Researcher: An active-site cysteine sits in the patch of bacterial glutaredoxin that this antibody Fv faces.

The target is: MSGITIYTKKHCSYCVQAKVLLQSKEYLFHEISLEAHPELLLEVMERSGQRTVPQIFVGNQSVGGFTELFQKISNGEFDALIQPST

The starting binder is: VH: QVQLVESGGGVVRPGRSLRLSCAASGFTFSDYDMNWVRQAPGKGLEWVAYIMYGTGNKYYRDSVKGRFTISRDDSKNTLYLQMNSLRTEDTAVYYCARFDGDADSEAENAEMTAVWGLGTTVTVSS VL: DIVMTQSPLSLSVTPGEPASISCRSSQSRLSDYPDKLLDWYLQKPGHSPQLLIYLLDVRASGVPDRFSGSGSGTEYTLKISRVEAEDVGVYYCMQKLFFTITFGQGTKLEIK

The predicted pose of the binder on its target:
Amino acid sequence: MSGITIYTKKHCSYCVQAKVLLQSKEYLFHEISLEAHPELLLEVMERSGQRTVPQIFVGNQSVGGFTELFQKISNGEFDALIQPST
Amino acid sequence: QVQLVESGGGVVRPGRSLRLSCAASGFTFSDYDMNWVRQAPGKGLEWVAYIMYGTGNKYYRDSVKGRFTISRDDSKNTLYLQMNSLRTEDTAVYYCARFDGDADSEAENAEMTAVWGLGTTVTVSS
Amino acid sequence: DIVMTQSPLSLSVTPGEPASISCRSSQSRLSDYPDKLLDWYLQKPGHSPQLLIYLLDVRASGVPDRFSGSGSGTEYTLKISRVEAEDVGVYYCMQKLFFTITFGQGTKLEIK
Repeated sequence: MSGITIYTKKHCSYCVQAKVLLQSKEYLFHEISLEAHPELLLEVMERSGQRTVPQIFVGNQSVGGFTELFQKISNGEFDALIQPST
Repeated sequence: QVQLVESGGGVVRPGRSLRLSCAASGFTFSDYDMNWVRQAPGKGLEWVAYIMYGTGNKYYRDSVKGRFTISRDDSKNTLYLQMNSLRTEDTAVYYCARFDGDADSEAENAEMTAVWGLGTTVTVSS
Repeated sequence: DIVMTQSPLSLSVTPGEPASISCRSSQSRLSDYPDKLLDWYLQKPGHSPQLLIYLLDVRASGVPDRFSGSGSGTEYTLKISRVEAEDVGVYYCMQKLFFTITFGQGTKLEIK
């Protein structure tokens, strides 16, 4: 169903806030630490177009960082991303 | 270096208006959410308003809703606070602040910094 | 709304001695992650606030290791293991949950 992935690093305040936001809305997500998986850094940067963490994806769709996640959840666009196509 | 400089403070009578500006330099302003924080003479810090980058969604403390408007002009690297219907309790030093933001994915640690301006003084008195 | 209450509001410390400042939230935050969304600031006399501790216990760059933060639930603590003259000022805790930000009322630290 969800396929939500968040890429994070240690000591990242917006990473913590993004996880709190997802958890508070009861979205299931998979966290990948870029310290534990440094080989993924270039791919994440290319897929997101950004050089920052956090980076949130729904399947292959880049959501962006914490601010973009908050905006999409608040305006209903995030639920549209995780819903199966009808 | 990273710097925030406020301006536009002054002495005004109750009911009047002021517009504060905050000039940002040393960072990509359009990538950051921004805040106003105030401090009344001899008192503690009080958050006033928040504006997101991108869509520019705005948040206010209850006591200023409907009177204050936070805004930004990313082409000028400038944050604004329009203060209407000023009251004596709005007397304070007003700080422009960047509390948080995305962390550099290439950095060894995702070190966070907070940046505050030097403040601009607003005095509302009869 | 969450209220952050600091204690003591003022303390006077002999140089070289420890100090401890408490910050209490009016209600428990959503999860273990909100407990980590607590920062500490120092405002030295005549200056803007400066970040000391973020994410509960992470020292900001350039902050000496004599400063440490801890806490959980509704109770958070800033400790200074050995107070120095440069530590005078007003200490604020700050909670943030998304875009809602609240400061404690401040704790003034003075040297005896």

Modeller: Every structure and outcome here is a computed prediction, unconfirmed by experiment. Numbering is sequential along each chain. Binder residues carry VH or VL, and all others are the target's.

Researcher: The best design so far is the template. How does VH D104->I stack up against it?

Modeller: Behind it in predicted binding. The CDR-H3 aspartate only grazes K9 and R51. Isoleucine enters a pocket lined by L34, L41, V44, M45, R51, T52 and V53, but neighbouring contacts shift, and VH D100 loses its hydrogen bond to Q17. Reaching the pocket from here may cost more than it returns.

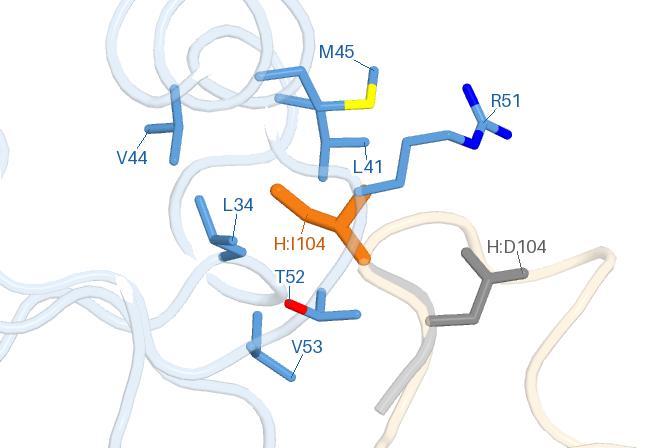
VH D104->I beside L34, L41, V44, M45 and V53, with the old side chain gray, the new one orange and target residues blue. Only one of the repeated predictions is pictured each time, with dashes for its possible hydrogen bonds; a bond that most other predictions lack is treated as absent in the text.

Researcher: How does VH Y59->W alter the interaction?

Modeller: It is predicted to leave it about the same, so the template stays. The larger CDR-H2 ring rests on F70, which tyrosine hardly reaches. However, VL F98 loses F70 and VH D33 loses its hydrogen bond to T67, which may cancel the gain.

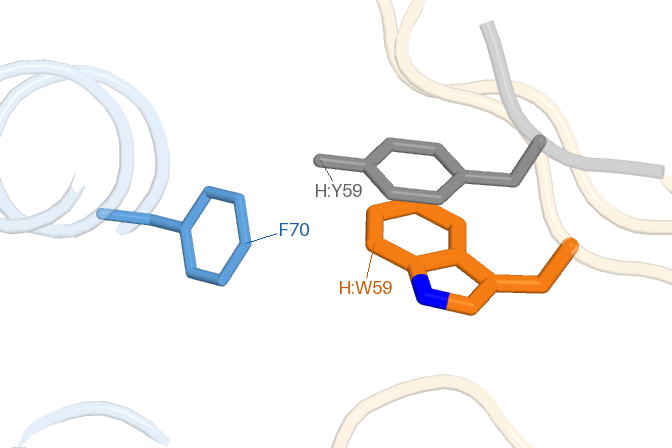
VH Y59->W beside F70.

Researcher: Is VH D102->I worse at binding than the template, or better?

Modeller: Neither, the predictions are comparable. Isoleucine keeps this CDR-H3 position against T52, adds Y14 and removes a negative charge near E68. That looks helpful, so the contacts don't explain the lack of gain.

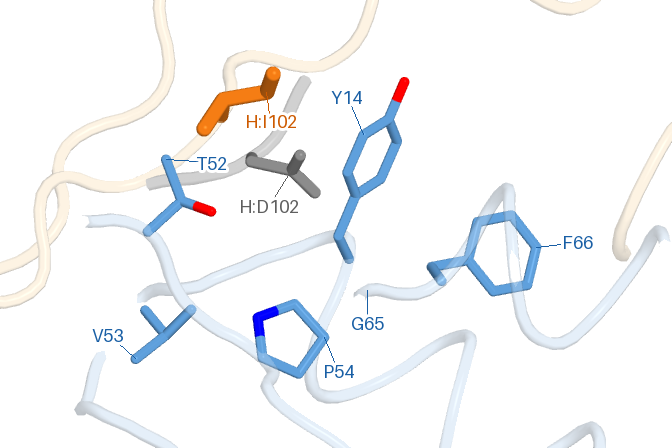
VH D102->I with Y14, T52, V53 and F66.

Researcher: How would you rate VL F98->R?

Modeller: Very harmful, by prediction. The CDR-L3 phenylalanine lies against V20, L21, F66 and F70, with its backbone hydrogen-bonded to Q17. The mutant cannot be placed reliably on the target. A charged side chain probably suits this greasy helical surface poorly.

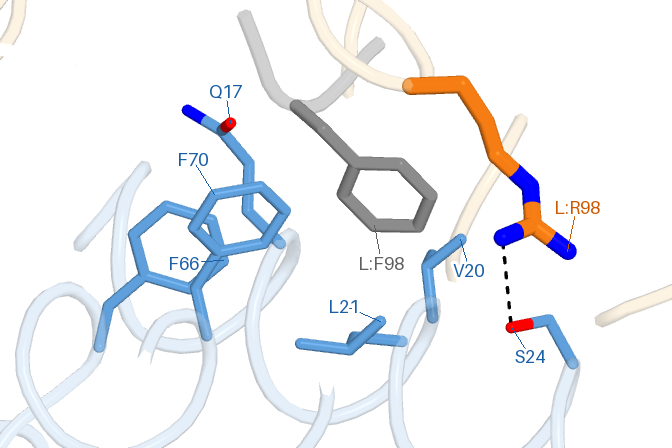
VL F98->R with Q17, V20, L21, F66 and F70.

Researcher: Where does VH M52->N + VL V58->H stand against the template?

Modeller: Behind it in computed binding. In CDR-H2, methionine covers T67, F70 and Q71, whereas asparagine just brushes T67. In CDR-L2, histidine keeps valine's contact with H11 and adds a hydrogen bond. Elsewhere, hydrogen bonds to T67, Q71 and S13 disappear. Lost nonpolar packing is a plausible cause, but the replacements' effects can't be separated.

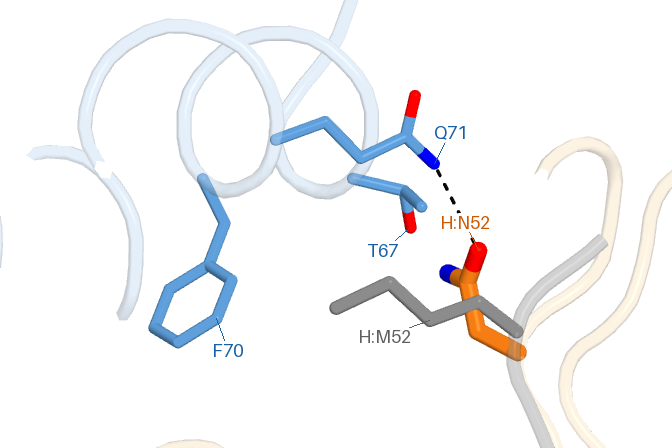
VH M52->N beside T67, F70 and Q71.

Researcher: What does VH S105->E + VL F99->Y do to the interaction?

Modeller: Its predicted strength is essentially unaltered. The CDR-H3 serine hydrogen-bonds to K9 and R51, largely through backbone atoms, and touches T52, while glutamate only skims R51 and T52. In CDR-L3, tyrosine keeps phenylalanine's contact with F70 but gives up F66. The contacts don't show why these losses are tolerated, and neither replacement is kept.

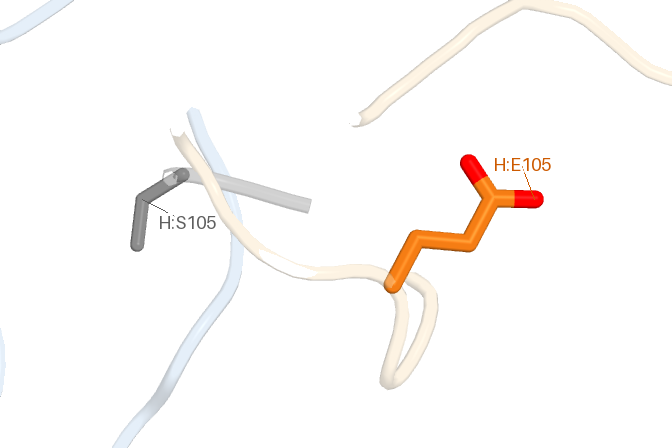
VH S105->E, with the old binder laid onto the new pose.

Researcher: Is VL Y33->M + VL F98->V a better or worse binder than the template?

Modeller: Far worse, as modelled, with no dependable pose. The CDR-L1 tyrosine normally lies along K19, V20 and Q23, and VL F98 covers the adjoining hydrophobic patch. Both replacements are nonpolar, so aromatic size and shape may matter, though neither can be blamed alone.

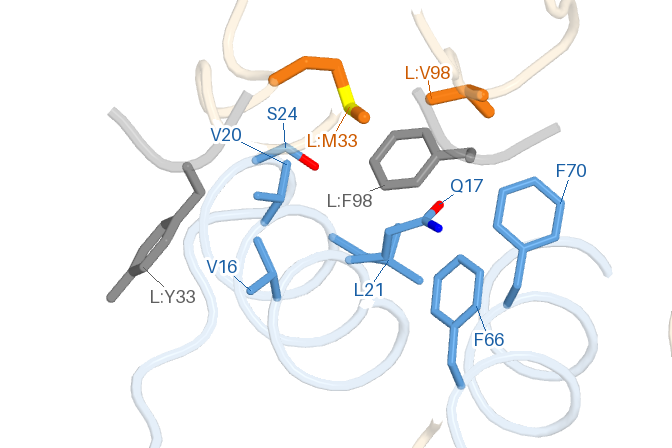
VL Y33->M + VL F98->V laid onto the earlier design's pose, near V20, L21, F66 and F70.

Researcher: What is your rating of VH E108->W + VL L37->I?

Modeller: Strongly harmful to predicted binding. The CDR-H3 glutamate sits at the fringe, by K9 and E35, and the CDR-L1 leucine presses on V16 and Q17. This mutant also lacks a trustworthy pose, leaving it unclear whether tryptophan's bulk, the lost charge or isoleucine's branching is responsible.

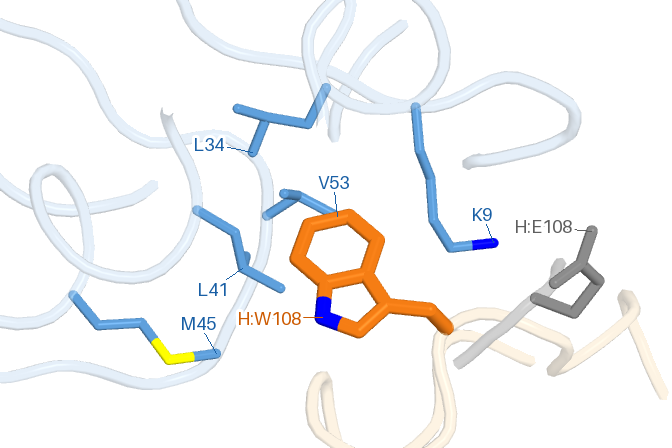
VH E108->W with K9, L34, L41, M45 and V53.

Researcher: How does VH S105->I compare with the template?

Modeller: Ahead of it in predicted binding, so it becomes the template. Serine's side-chain hydrogen bond to R51 goes, but the backbone bonds to K9 and R51 remain. Packing extends from T52 to L34, L41, V44, M45, R51 and V53. This is the pocket that VH D104->I reaches, but from here isoleucine fills it without disturbing other contacts, which probably explains the difference.

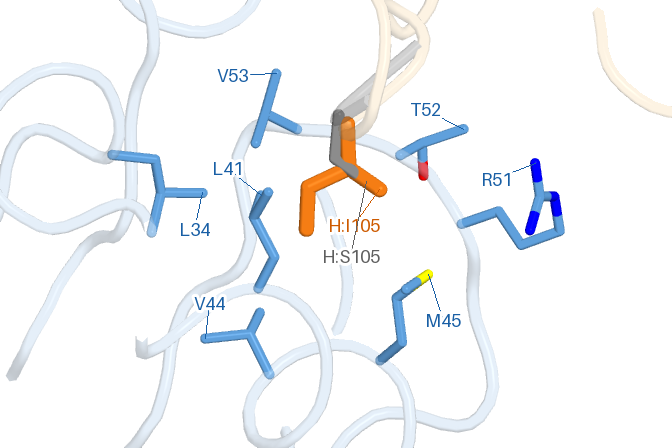
VH S105->I among L34, L41, V44, M45, R51, T52 and V53.

Researcher: How does VH A110->K affect the interaction?

Modeller: The modelled interaction is diminished. The CDR-H3 alanine nestles against C12, the active-site cysteine, whereas lysine finds no stable partner. VL L55 picks up C12, and VL K96 loses its hydrogen bond to S13. A long, charged side chain seems a poor fit here.

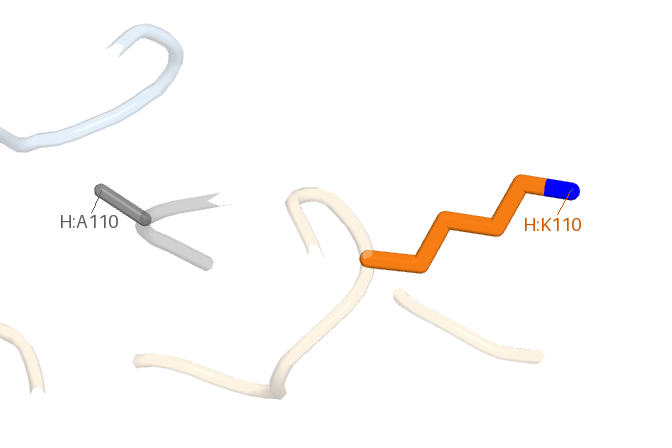
VH A110->K, with the old binder superimposed on the new pose.

Researcher: Does VH I105->N bind worse than the template, or better?

Modeller: Worse, according to the prediction. Asparagine is close to isoleucine in size but polar, and it loses both the pocket and the backbone bonds, retaining only a glancing contact with T52. That supports the idea that isoleucine's advantage comes from burying a hydrophobic group.

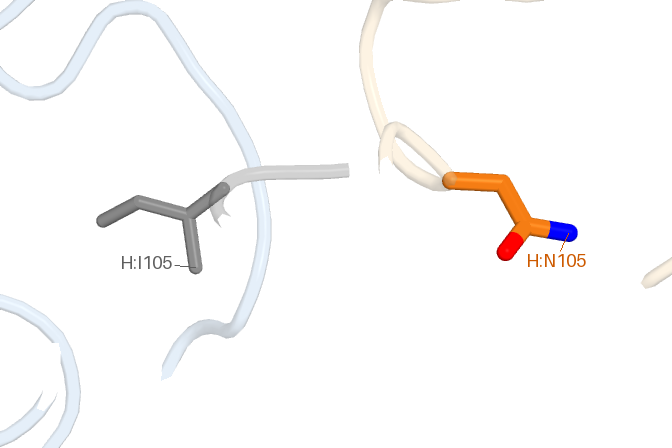
VH I105->N, with the old binder overlaid on the new pose.

Researcher: How do you rate VL P34->A + VL V58->N?

Modeller: Beneficial, by prediction, and both join the template. In CDR-L1, alanine grazes V20 much as proline does, while VL D32 gains a backbone hydrogen bond to Q23 and VL Y33 reaches F29. In CDR-L2, asparagine trades valine's packing on H11 for a hydrogen bond. Some VH contacts with T67, E68 and F70 lapse. A freer loop, the polar partner for H11, or both could account for the gain.

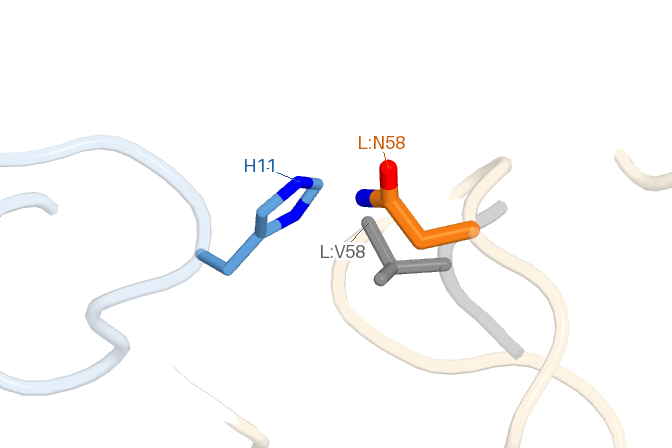
VL V58->N beside H11.

Researcher: How does VH N57->S stack up?

Modeller: Roughly level in expected binding, and it isn't kept. The CDR-H2 asparagine scarcely meets Q71 and serine makes no lasting contact, so little seems to be at stake.

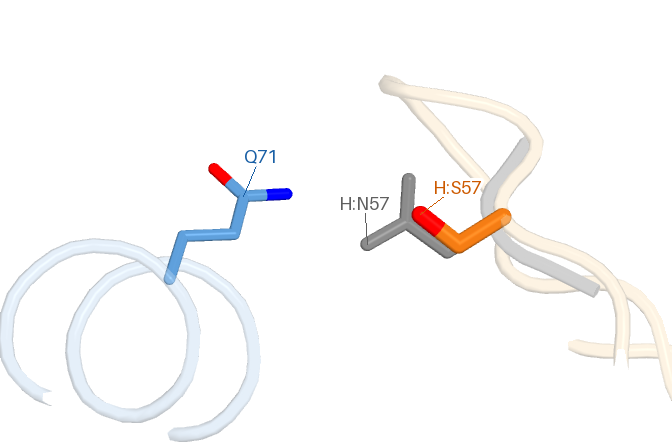
VH N57->S near Q71.

Researcher: How does VH M52->L change the interaction?

Modeller: The predicted interaction is enhanced, and leucine enters the template. It keeps methionine's contact with T67 but loses Q71, as does VH T55. Meanwhile, VH G101 gains backbone hydrogen bonds to S13 and Y14, and VH M112 settles on H11. The benefit may be indirect, with a compact side chain that is still nonpolar letting CDR-H3 seat better.

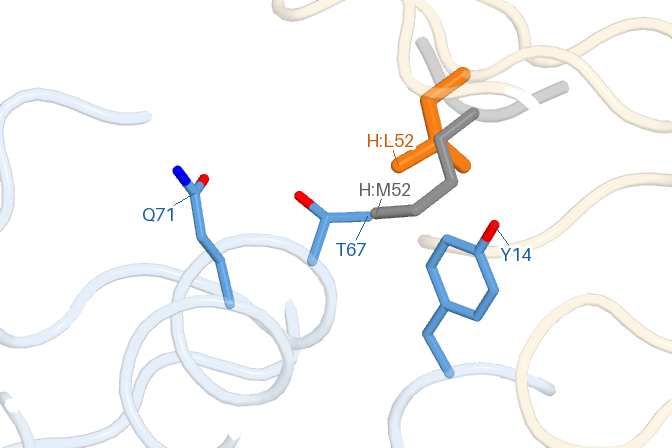
VH M52->L with Y14, T67 and Q71.

Researcher: Is VL F99->V better or worse at binding than the template?

Modeller: Far worse in the prediction. Phenylalanine spans Y14, F66, T67 and F70, while valine reaches only F70. It is probably too short to bridge this aromatic cluster. The tolerated mutant containing VL F99->Y keeps a ring here, which fits that reading.

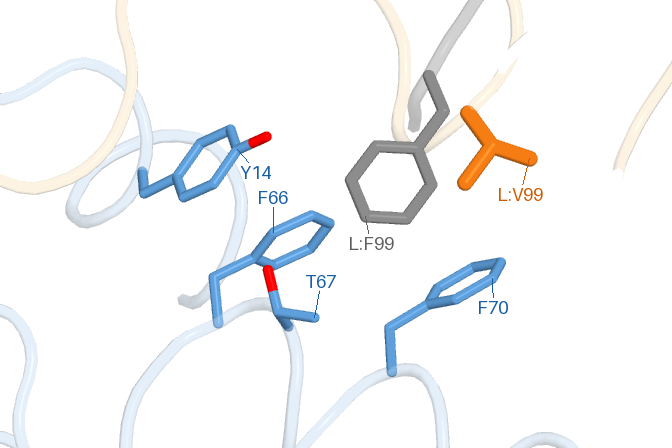
VL F99->V with Y14, F66, T67 and F70.

Researcher: Which design ranks best overall?

Modeller: The one carrying VH M52->L + VH S105->I + VL P34->A + VL V58->N. Its predicted binding is far better than the start's, and its interface is confidently modelled.

Its sequence is: VH: QVQLVESGGGVVRPGRSLRLSCAASGFTFSDYDMNWVRQAPGKGLEWVAYILYGTGNKYYRDSVKGRFTISRDDSKNTLYLQMNSLRTEDTAVYYCARFDGDADIEAENAEMTAVWGLGTTVTVSS VL: DIVMTQSPLSLSVTPGEPASISCRSSQSRLSDYADKLLDWYLQKPGHSPQLLIYLLDNRASGVPDRFSGSGSGTEYTLKISRVEAEDVGVYYCMQKLFFTITFGQGTKLEIK

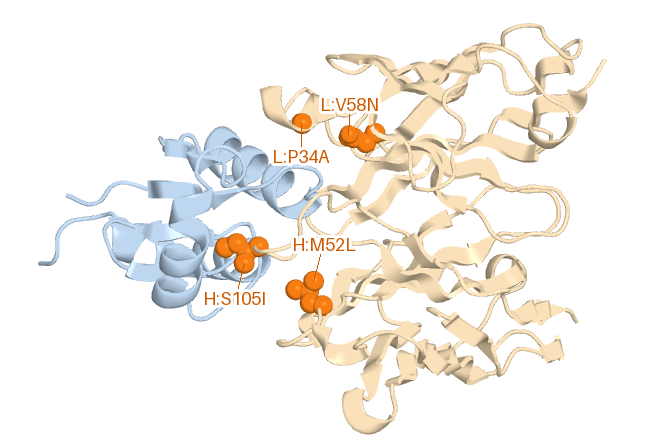
The final complex, with the target pale blue, the binder pale orange and side chains that differ from the start as orange spheres.

Researcher: What does this target want from a binder?

Modeller: The predictions favor a hydrophobic side chain such as isoleucine at VH 105, filling the pocket around L34, L41 and M45 while the CDR-H3 backbone hydrogen-bonds to K9, S13, Y14, R51 and V53. They favor aromatic rings at VL 98 and VL 99 over F66 and F70, leucine at VH 52 against T67, and a small residue at VH 110. Tyrosine at VL 33, alanine at VL 34 and asparagine at VL 58 have support only from paired replacements.

They argue against arginine at VL 98, valine at VL 99, lysine at VH 110, a polar residue in place of VH I105, and filling the pocket from VH 104. Added packing appears to help most when the surrounding contacts survive it.